Substitutions in a nanobody designed against omega-oxotoxin-Ot1a

Target, the inhibitor cystine knot domain of omega-oxotoxin-Ot1a from Oxyopes takobius: DWECLPLHSSCDNDCVCCKNHHCHCPYSNVSKLEKWLPEWAKIPDALKRCSCQRNDKDGKINTCDKYK

Starting nanobody (VHH): EVQLLESGGGLVQPGGSLRLSCAASGFTFSNSLDSWVRQAPGKGPEWVSGIDSSSGNTYYADSVQGRFTISRDNSKNTLYLQMNSLRAEDTAVYYCARLDYRTDSDGDIIVLFSSRGQGTLVTVSS

Predicted complex (target, then binder):
């Protein structure tokens, strides 16, 4: 039996998240030049990974085939 | 140039609540990630929460999820952190930070400007 990952869990695709959530990756592509910035000027590491988040009002939804 | 000033810190008992404010002066860019970062005595900085001005999405560290709420009042150019169910381990100096960024043609995020305030102390003690 399958159990979906809870809100805020690390993910690599929509299918591991519950159907009212999607795998959200807002800041995964940060320029290599960031390494020269002071720590407070960097995108937090927590935001550089993808995580299960609630579907938002812009219409992003879980696209996993198992939820069709 | 953006200047940030935090306020609202103080002494509170465990289980209590505080609301932090961060007033920004100067102009505001449309693409910013506004964050609260805290630093407990003898520890490194810990990112707490963020709000993206372009998407409106909010983000929280696991340690505060469900207890803290970030918000922003664009008419007052002010960032807020509502802290509920406070614990001793929440004791820290809380800083607000603004990261102005853009996305280049390859989809890479490039930080343009970053600003940090001087901090406001929150002490949670029984």

At the starting site, nanobody D52, Y59, Y101 and I109 surround toxin Y27, and the I109 backbone pairs with toxin N29 and S31. Nanobody L33, W47, L99, V111, S114 and R116 cover a largely nonpolar surface between toxin L37 and L47. Numbering is sequential along each chain rather than by an antibody scheme, and residues not marked as the toxin's belong to the nanobody.

All structures and binding outcomes here are computed, not measured. Each step makes several substitutions in the template, the best design so far, so individual roles can only be inferred.

Step 1 assesses T58I/R102E/D108S, whose predicted binding is stronger than that of the starting design. In CDR2, I58 rests against toxin H8 and hydrogen-bonds through its backbone to toxin H8 and Q53, where threonine had no lasting contact. In CDR3, S108 sits closer to toxin S31, while position 102 stays off the interface. Closer fit in both loops may explain the gain, and this variant becomes the template.

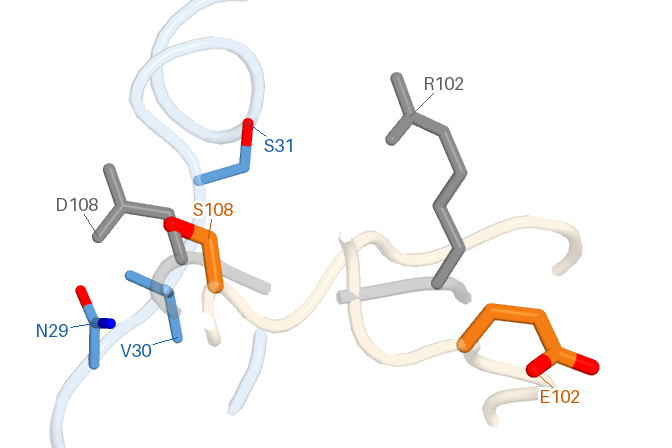
D108S and R102E are shown with old side chains in gray, new ones in orange, and toxin N29, V30 and S31 in blue. Here and below, any dashes link polar atoms that lie close in one sampled model; the text follows the consensus of the predictions, so the two can differ.

In step 2, if we introduce N31D/D100S/I110T, we see about the same predicted binding. Positions 31 and 100 do not engage the toxin, and either residue at 110 only grazes toxin S31, which probably explains the tolerance. The template is kept.

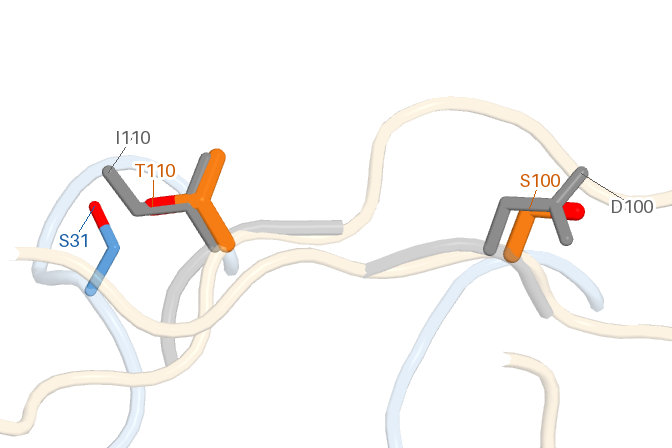
I110T and D100S with toxin S31.

Once N57Y/Y59T/S114V is in the sequence in step 3, predicted affinity is lower. The variant cannot be placed reliably, so its contacts are unknown. In the template, the Y59 ring lies against toxin H24, Y27, L47 and Q53, a span that threonine is probably too small to cover.

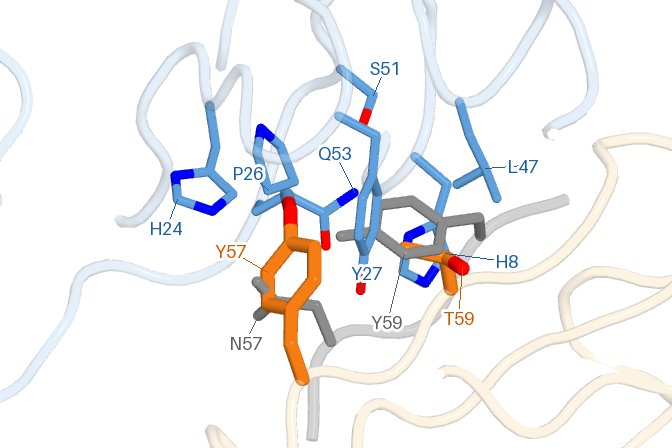
Y59T and N57Y with toxin H24, Y27, L47 and Q53.

According to the model, D52E/N57Y/I109V in step 4 likely diminishes binding. E52 keeps the hydrogen bond to toxin Y27, and Y57 trades one with toxin H24 for bonds to toxin H22 and D56. However, the nanobody shifts, and position 109 loses its backbone pairing with toxin N29 and S31. The bulky tyrosine may gain its contacts at the expense of the wider fit.

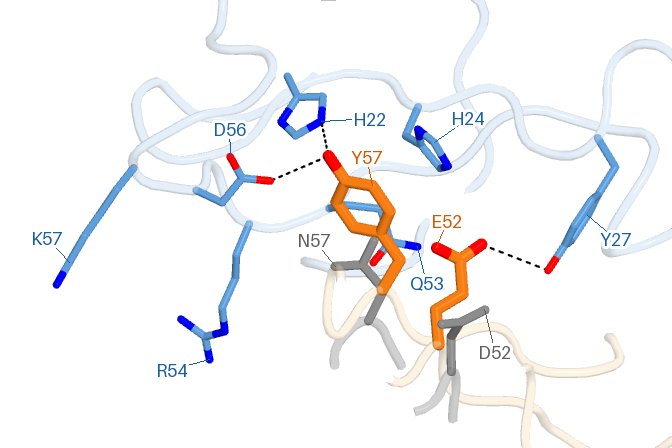
N57Y and D52E with toxin H22, H24, Y27 and D56.

Introducing N57Q/G107N/S108N in step 5 lowers predicted affinity. No dependable binding geometry emerges. Each side chain grows, which could disturb the N57 hydrogen bond to toxin H24 or crowd CDR3 where it approaches toxin N29 and S31.

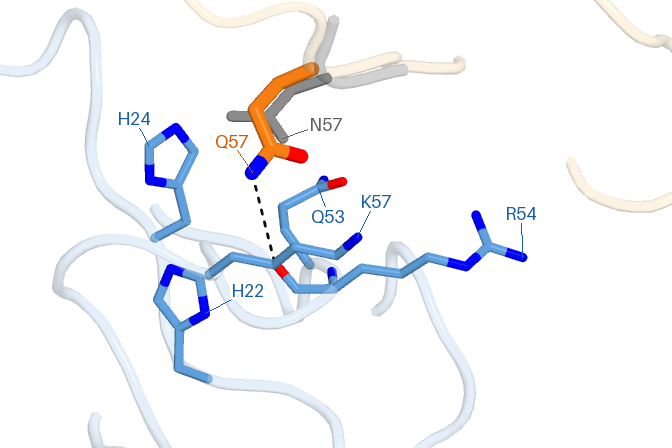
N57Q with toxin H22, H24 and Q53.

With N57S/I58T/T103I in step 6, the nanobody is predicted to hold the toxin about as firmly as the template, which is retained. S57 and T58 give up hydrogen bonds to toxin H24, H8 and Q53, and position 103 remains unengaged. New contacts elsewhere, including a Q65 hydrogen bond to toxin H8, may compensate.

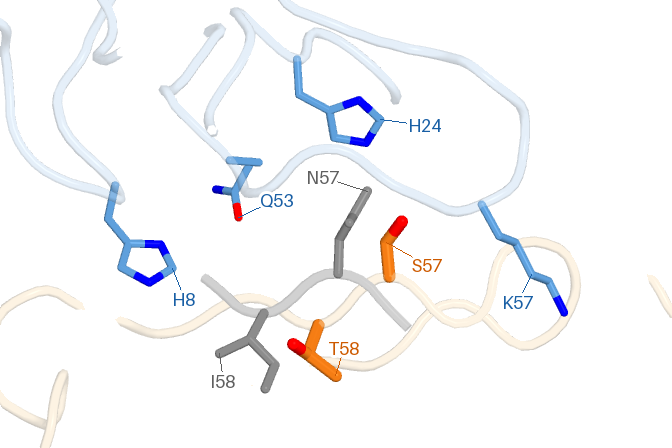
N57S and I58T with toxin H8, H24 and Q53.

Step 7 assesses Y59I/I109M/S114K, whose predicted binding is far weaker than the template's. The modelled complex is too uncertain to interpret. Plausible costs are the lost ring at 59, a longer side chain at the backbone-paired position 109, and a charge beside nonpolar toxin W40 and A41.

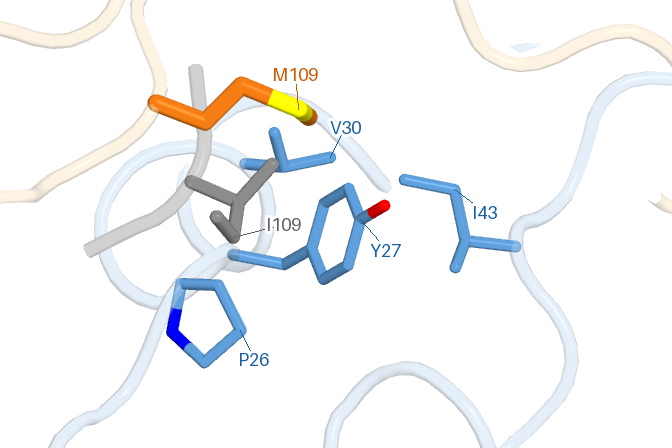
I109M with toxin Y27, V30 and I43.

If we introduce I58T/T103R/V111I in step 8, predicted binding holds roughly steady. Previously unengaged position 103 now hydrogen-bonds to the toxin P26 backbone, and I111 keeps toxin L37 while exchanging toxin I43 for E34 and K42. T58 loosens from toxin H8 and Q53. Gains and losses may cancel, and the template stands.

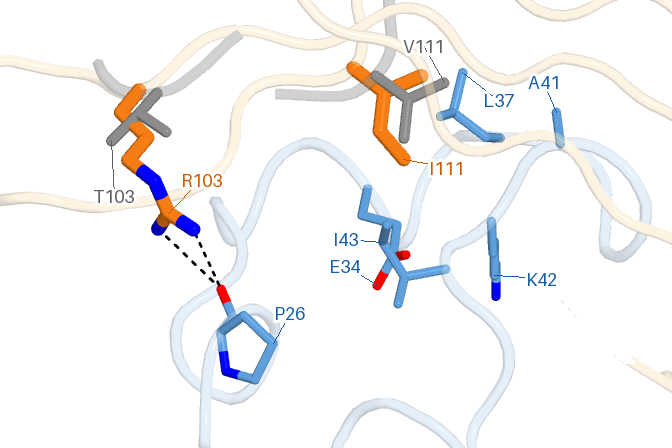
V111I and T103R with toxin P26, E34, L37 and K42.

Once D52E/T103R/I109V is in place in step 9, predicted affinity is slightly higher. The longer E52 lies against toxin Y27 while keeping its hydrogen bond, and R103 again reaches the toxin P26 backbone. V109 loses toxin V30 but preserves the backbone pairing. Because D52E and I109V also appear in step 4, N57Y is the likelier cause of that loss. This variant becomes the template.

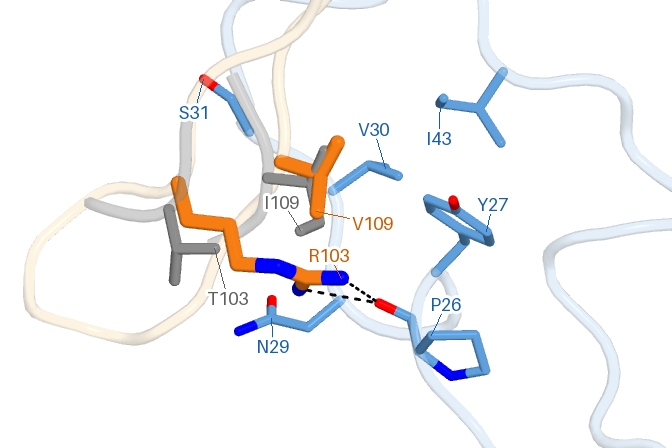
I109V and T103R with toxin P26, Y27, N29 and S31.

According to the model, I58Y/R103Y/D106H in step 10 likely has little effect on binding. Y58 still meets toxin H8, and Y103, a hydrogen-bond donor like arginine, keeps the bond to toxin P26. H106 loses the backbone bond to toxin N29 and Y59 loses packing, perhaps offset by new contacts with toxin E39 and W40. The template is unchanged.

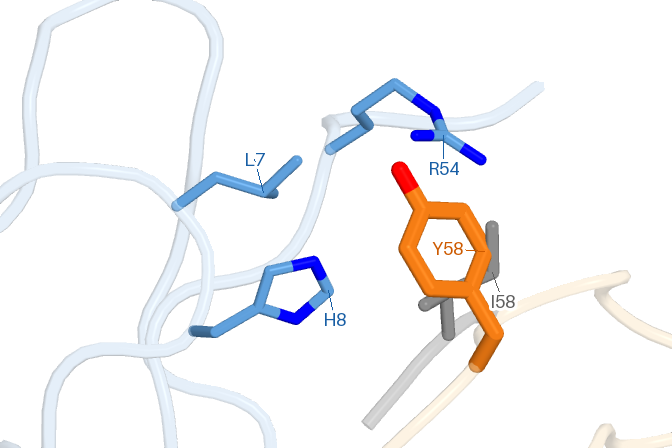
I58Y with toxin L7, H8 and R54.

Introducing N57S/I58T/V111I in step 11 lowers expected affinity. The shorter S57 loses the hydrogen bond to toxin H24, and T58 keeps its backbone bonds but no longer rests on toxin H8. I111 moves from nonpolar toxin A41 and I43 to toxin E34, L37 and K42. Each substitution appeared earlier in a neutral set, so the cost seems to depend on context.

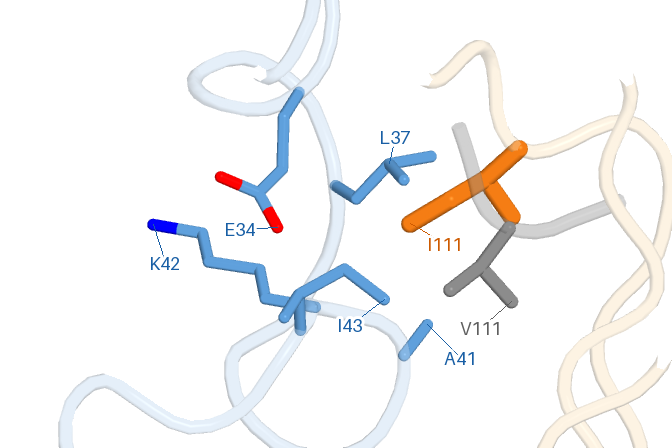
V111I with toxin E34, L37, A41, K42 and I43.

With T28I/D104G/S114W in step 12, the nanobody is predicted to hold the toxin more firmly. Where serine lay against toxin W40 and A41, W114 covers toxin A41 and P44 and hydrogen-bonds to the toxin A41 backbone. An indole suits such a patch, offering a broad nonpolar face and an NH donor. I28 and G104 have no lasting toxin contact, though indirect effects cannot be excluded. All three enter the template.

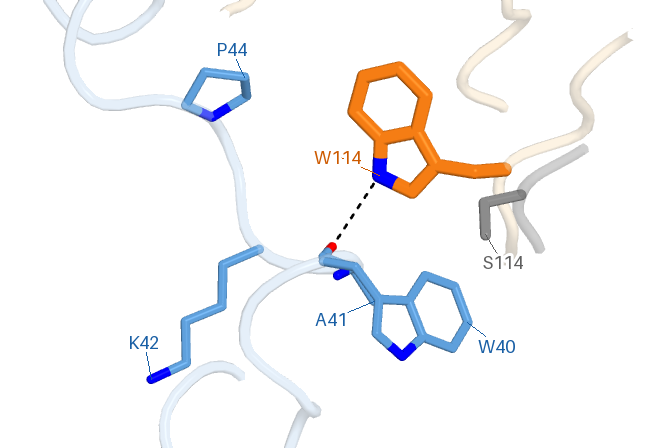
S114W with toxin W40, A41 and P44.

Step 13 assesses N57S/I110T/W114D, whose predicted binding is far weaker than the template's. No trustworthy complex results. N57S and I110T occurred in neutral sets, so suspicion falls on W114D, which puts a small charged group where the indole covered toxin A41 and P44.

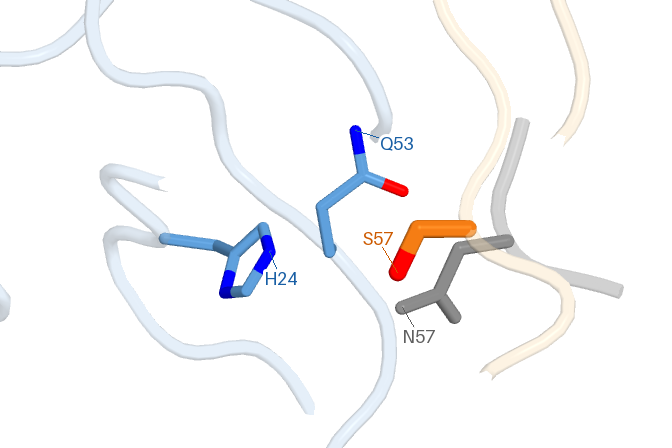
N57S with toxin H24 and Q53.

If we introduce E52F/N57Q/S108L in step 14, we see much looser predicted binding. The new contacts cannot be assigned. Phenylalanine cannot reproduce the E52 hydrogen bond to toxin Y27, and leucine may be too large where S108 fits against toxin N29, V30 and S31.

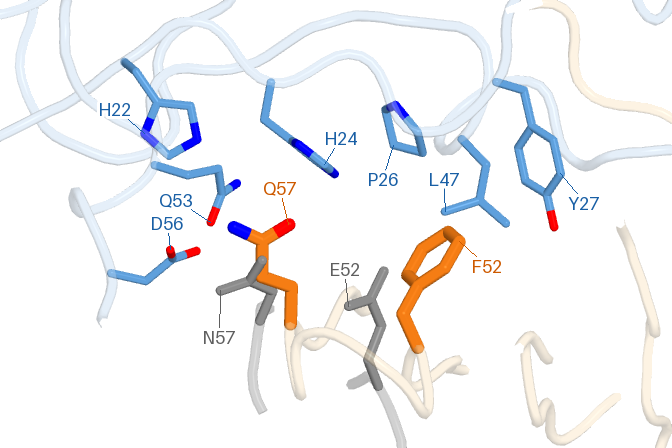
N57Q and E52F with toxin H24, Y27 and Q53.

Once N57S/R103Q/V109I is in the sequence in step 15, computed affinity is lower. S57 and Q103 both disengage, removing the bond to toxin P26. I109 keeps the backbone pairing but loses toxin I43. Hydrogen bonds from Y101 to toxin Y27 and from D106 to toxin N29 also disappear, suggesting a less well anchored CDR3.

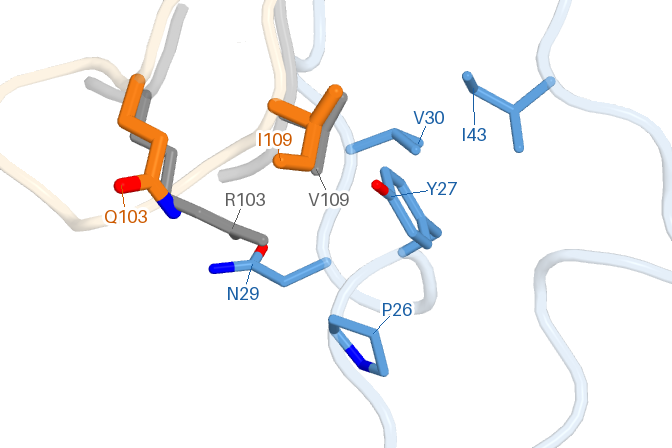
V109I and R103Q with toxin P26, Y27 and I43.

According to the model, N57S/I58T/W114Y in step 16 likely diminishes binding. Y114 lies along toxin L37, P38, W40 and A41, but lacks tryptophan's hydrogen bond and its contact with toxin P44. T58 trades packing against toxin H8 for a backbone bond, and position 57 stays marginal. An aromatic ring at 114 may therefore not be enough.

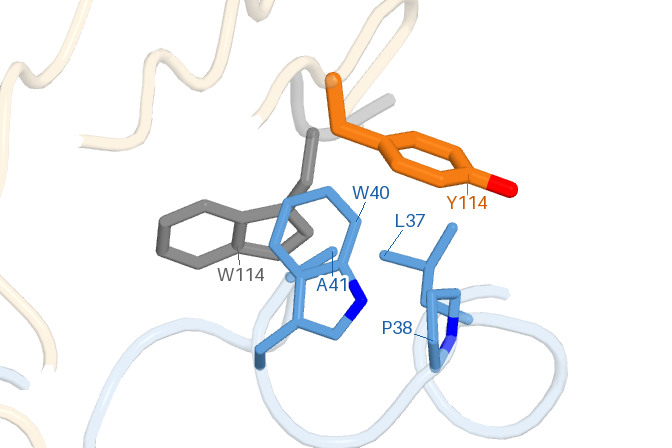
W114Y with toxin L37, P38, W40 and A41.

Introducing N57S/I58T/V109T in step 17 sharply lowers predicted affinity, and the nanobody's placement is uncertain. Threonine resembles valine in shape but would bring a hydroxyl among toxin Y27, V30 and I43. Since other sets containing N57S/I58T fare less badly, burying that polar group is a plausible cause.

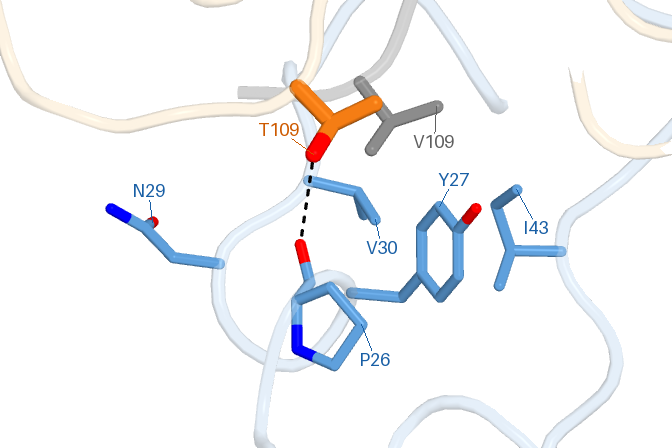
V109T with toxin Y27, V30 and I43.

With I58L/Y101I/W114I in step 18, the nanobody is predicted to hold the toxin far less firmly. I101 loses tyrosine's hydrogen bond and most of its contact with toxin Y27. I114 meets toxin P38, W40 and A41 without tryptophan's hydrogen bond or its reach to toxin P44, and L58 engages only through its backbone. Nonpolar character alone apparently cannot replace these hydrogen-bonding rings.

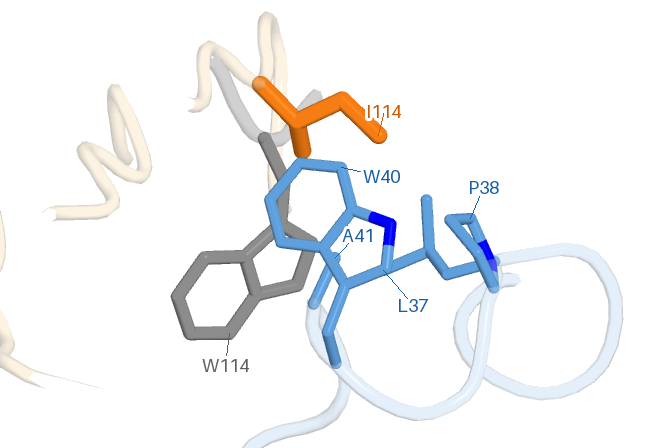
W114I with toxin L37, P38, W40 and A41.

The best design is the template from step 12, carrying T28I/D52E/T58I/R102E/T103R/D104G/D108S/I109V/S114W. It is predicted to bind far better than the start, with moderate confidence in the modelled interface.

Final sequence: EVQLLESGGGLVQPGGSLRLSCAASGFIFSNSLDSWVRQAPGKGPEWVSGIESSSGNIYYADSVQGRFTISRDNSKNTLYLQMNSLRAEDTAVYYCARLDYERGSDGSVIVLFWSRGQGTLVTVSS

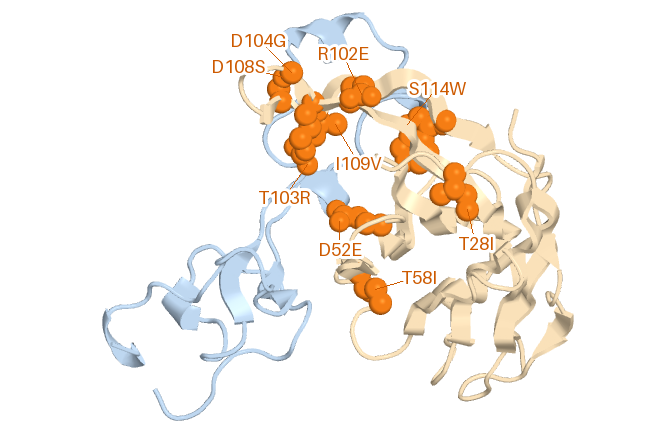
The final complex, with the toxin in pale blue, the nanobody in pale orange and side chains that differ from the start as orange spheres.

The predictions favor a binder that surrounds toxin Y27 with an acidic residue at 52, tyrosines at 59 and 101, and valine or perhaps isoleucine at 109, whose backbone pairs with toxin N29 and S31. They also favor a small residue at 108 and a long hydrogen-bond donor at 103 for the toxin P26 backbone. The nonpolar surface from toxin L37 to L47 is best matched by tryptophan at 114, alongside L33, W47, L99 and V111. At the other edge, I58, Y60 and Q65 meet toxin H8, and D62 forms a salt bridge with toxin R49.

Although no substitution is tested alone, the predictions argue against enlarging N57 or S108, removing the rings at 59 and 101, losing the hydrogen bond at 52, making 109 polar, or replacing W114, especially with a charged residue.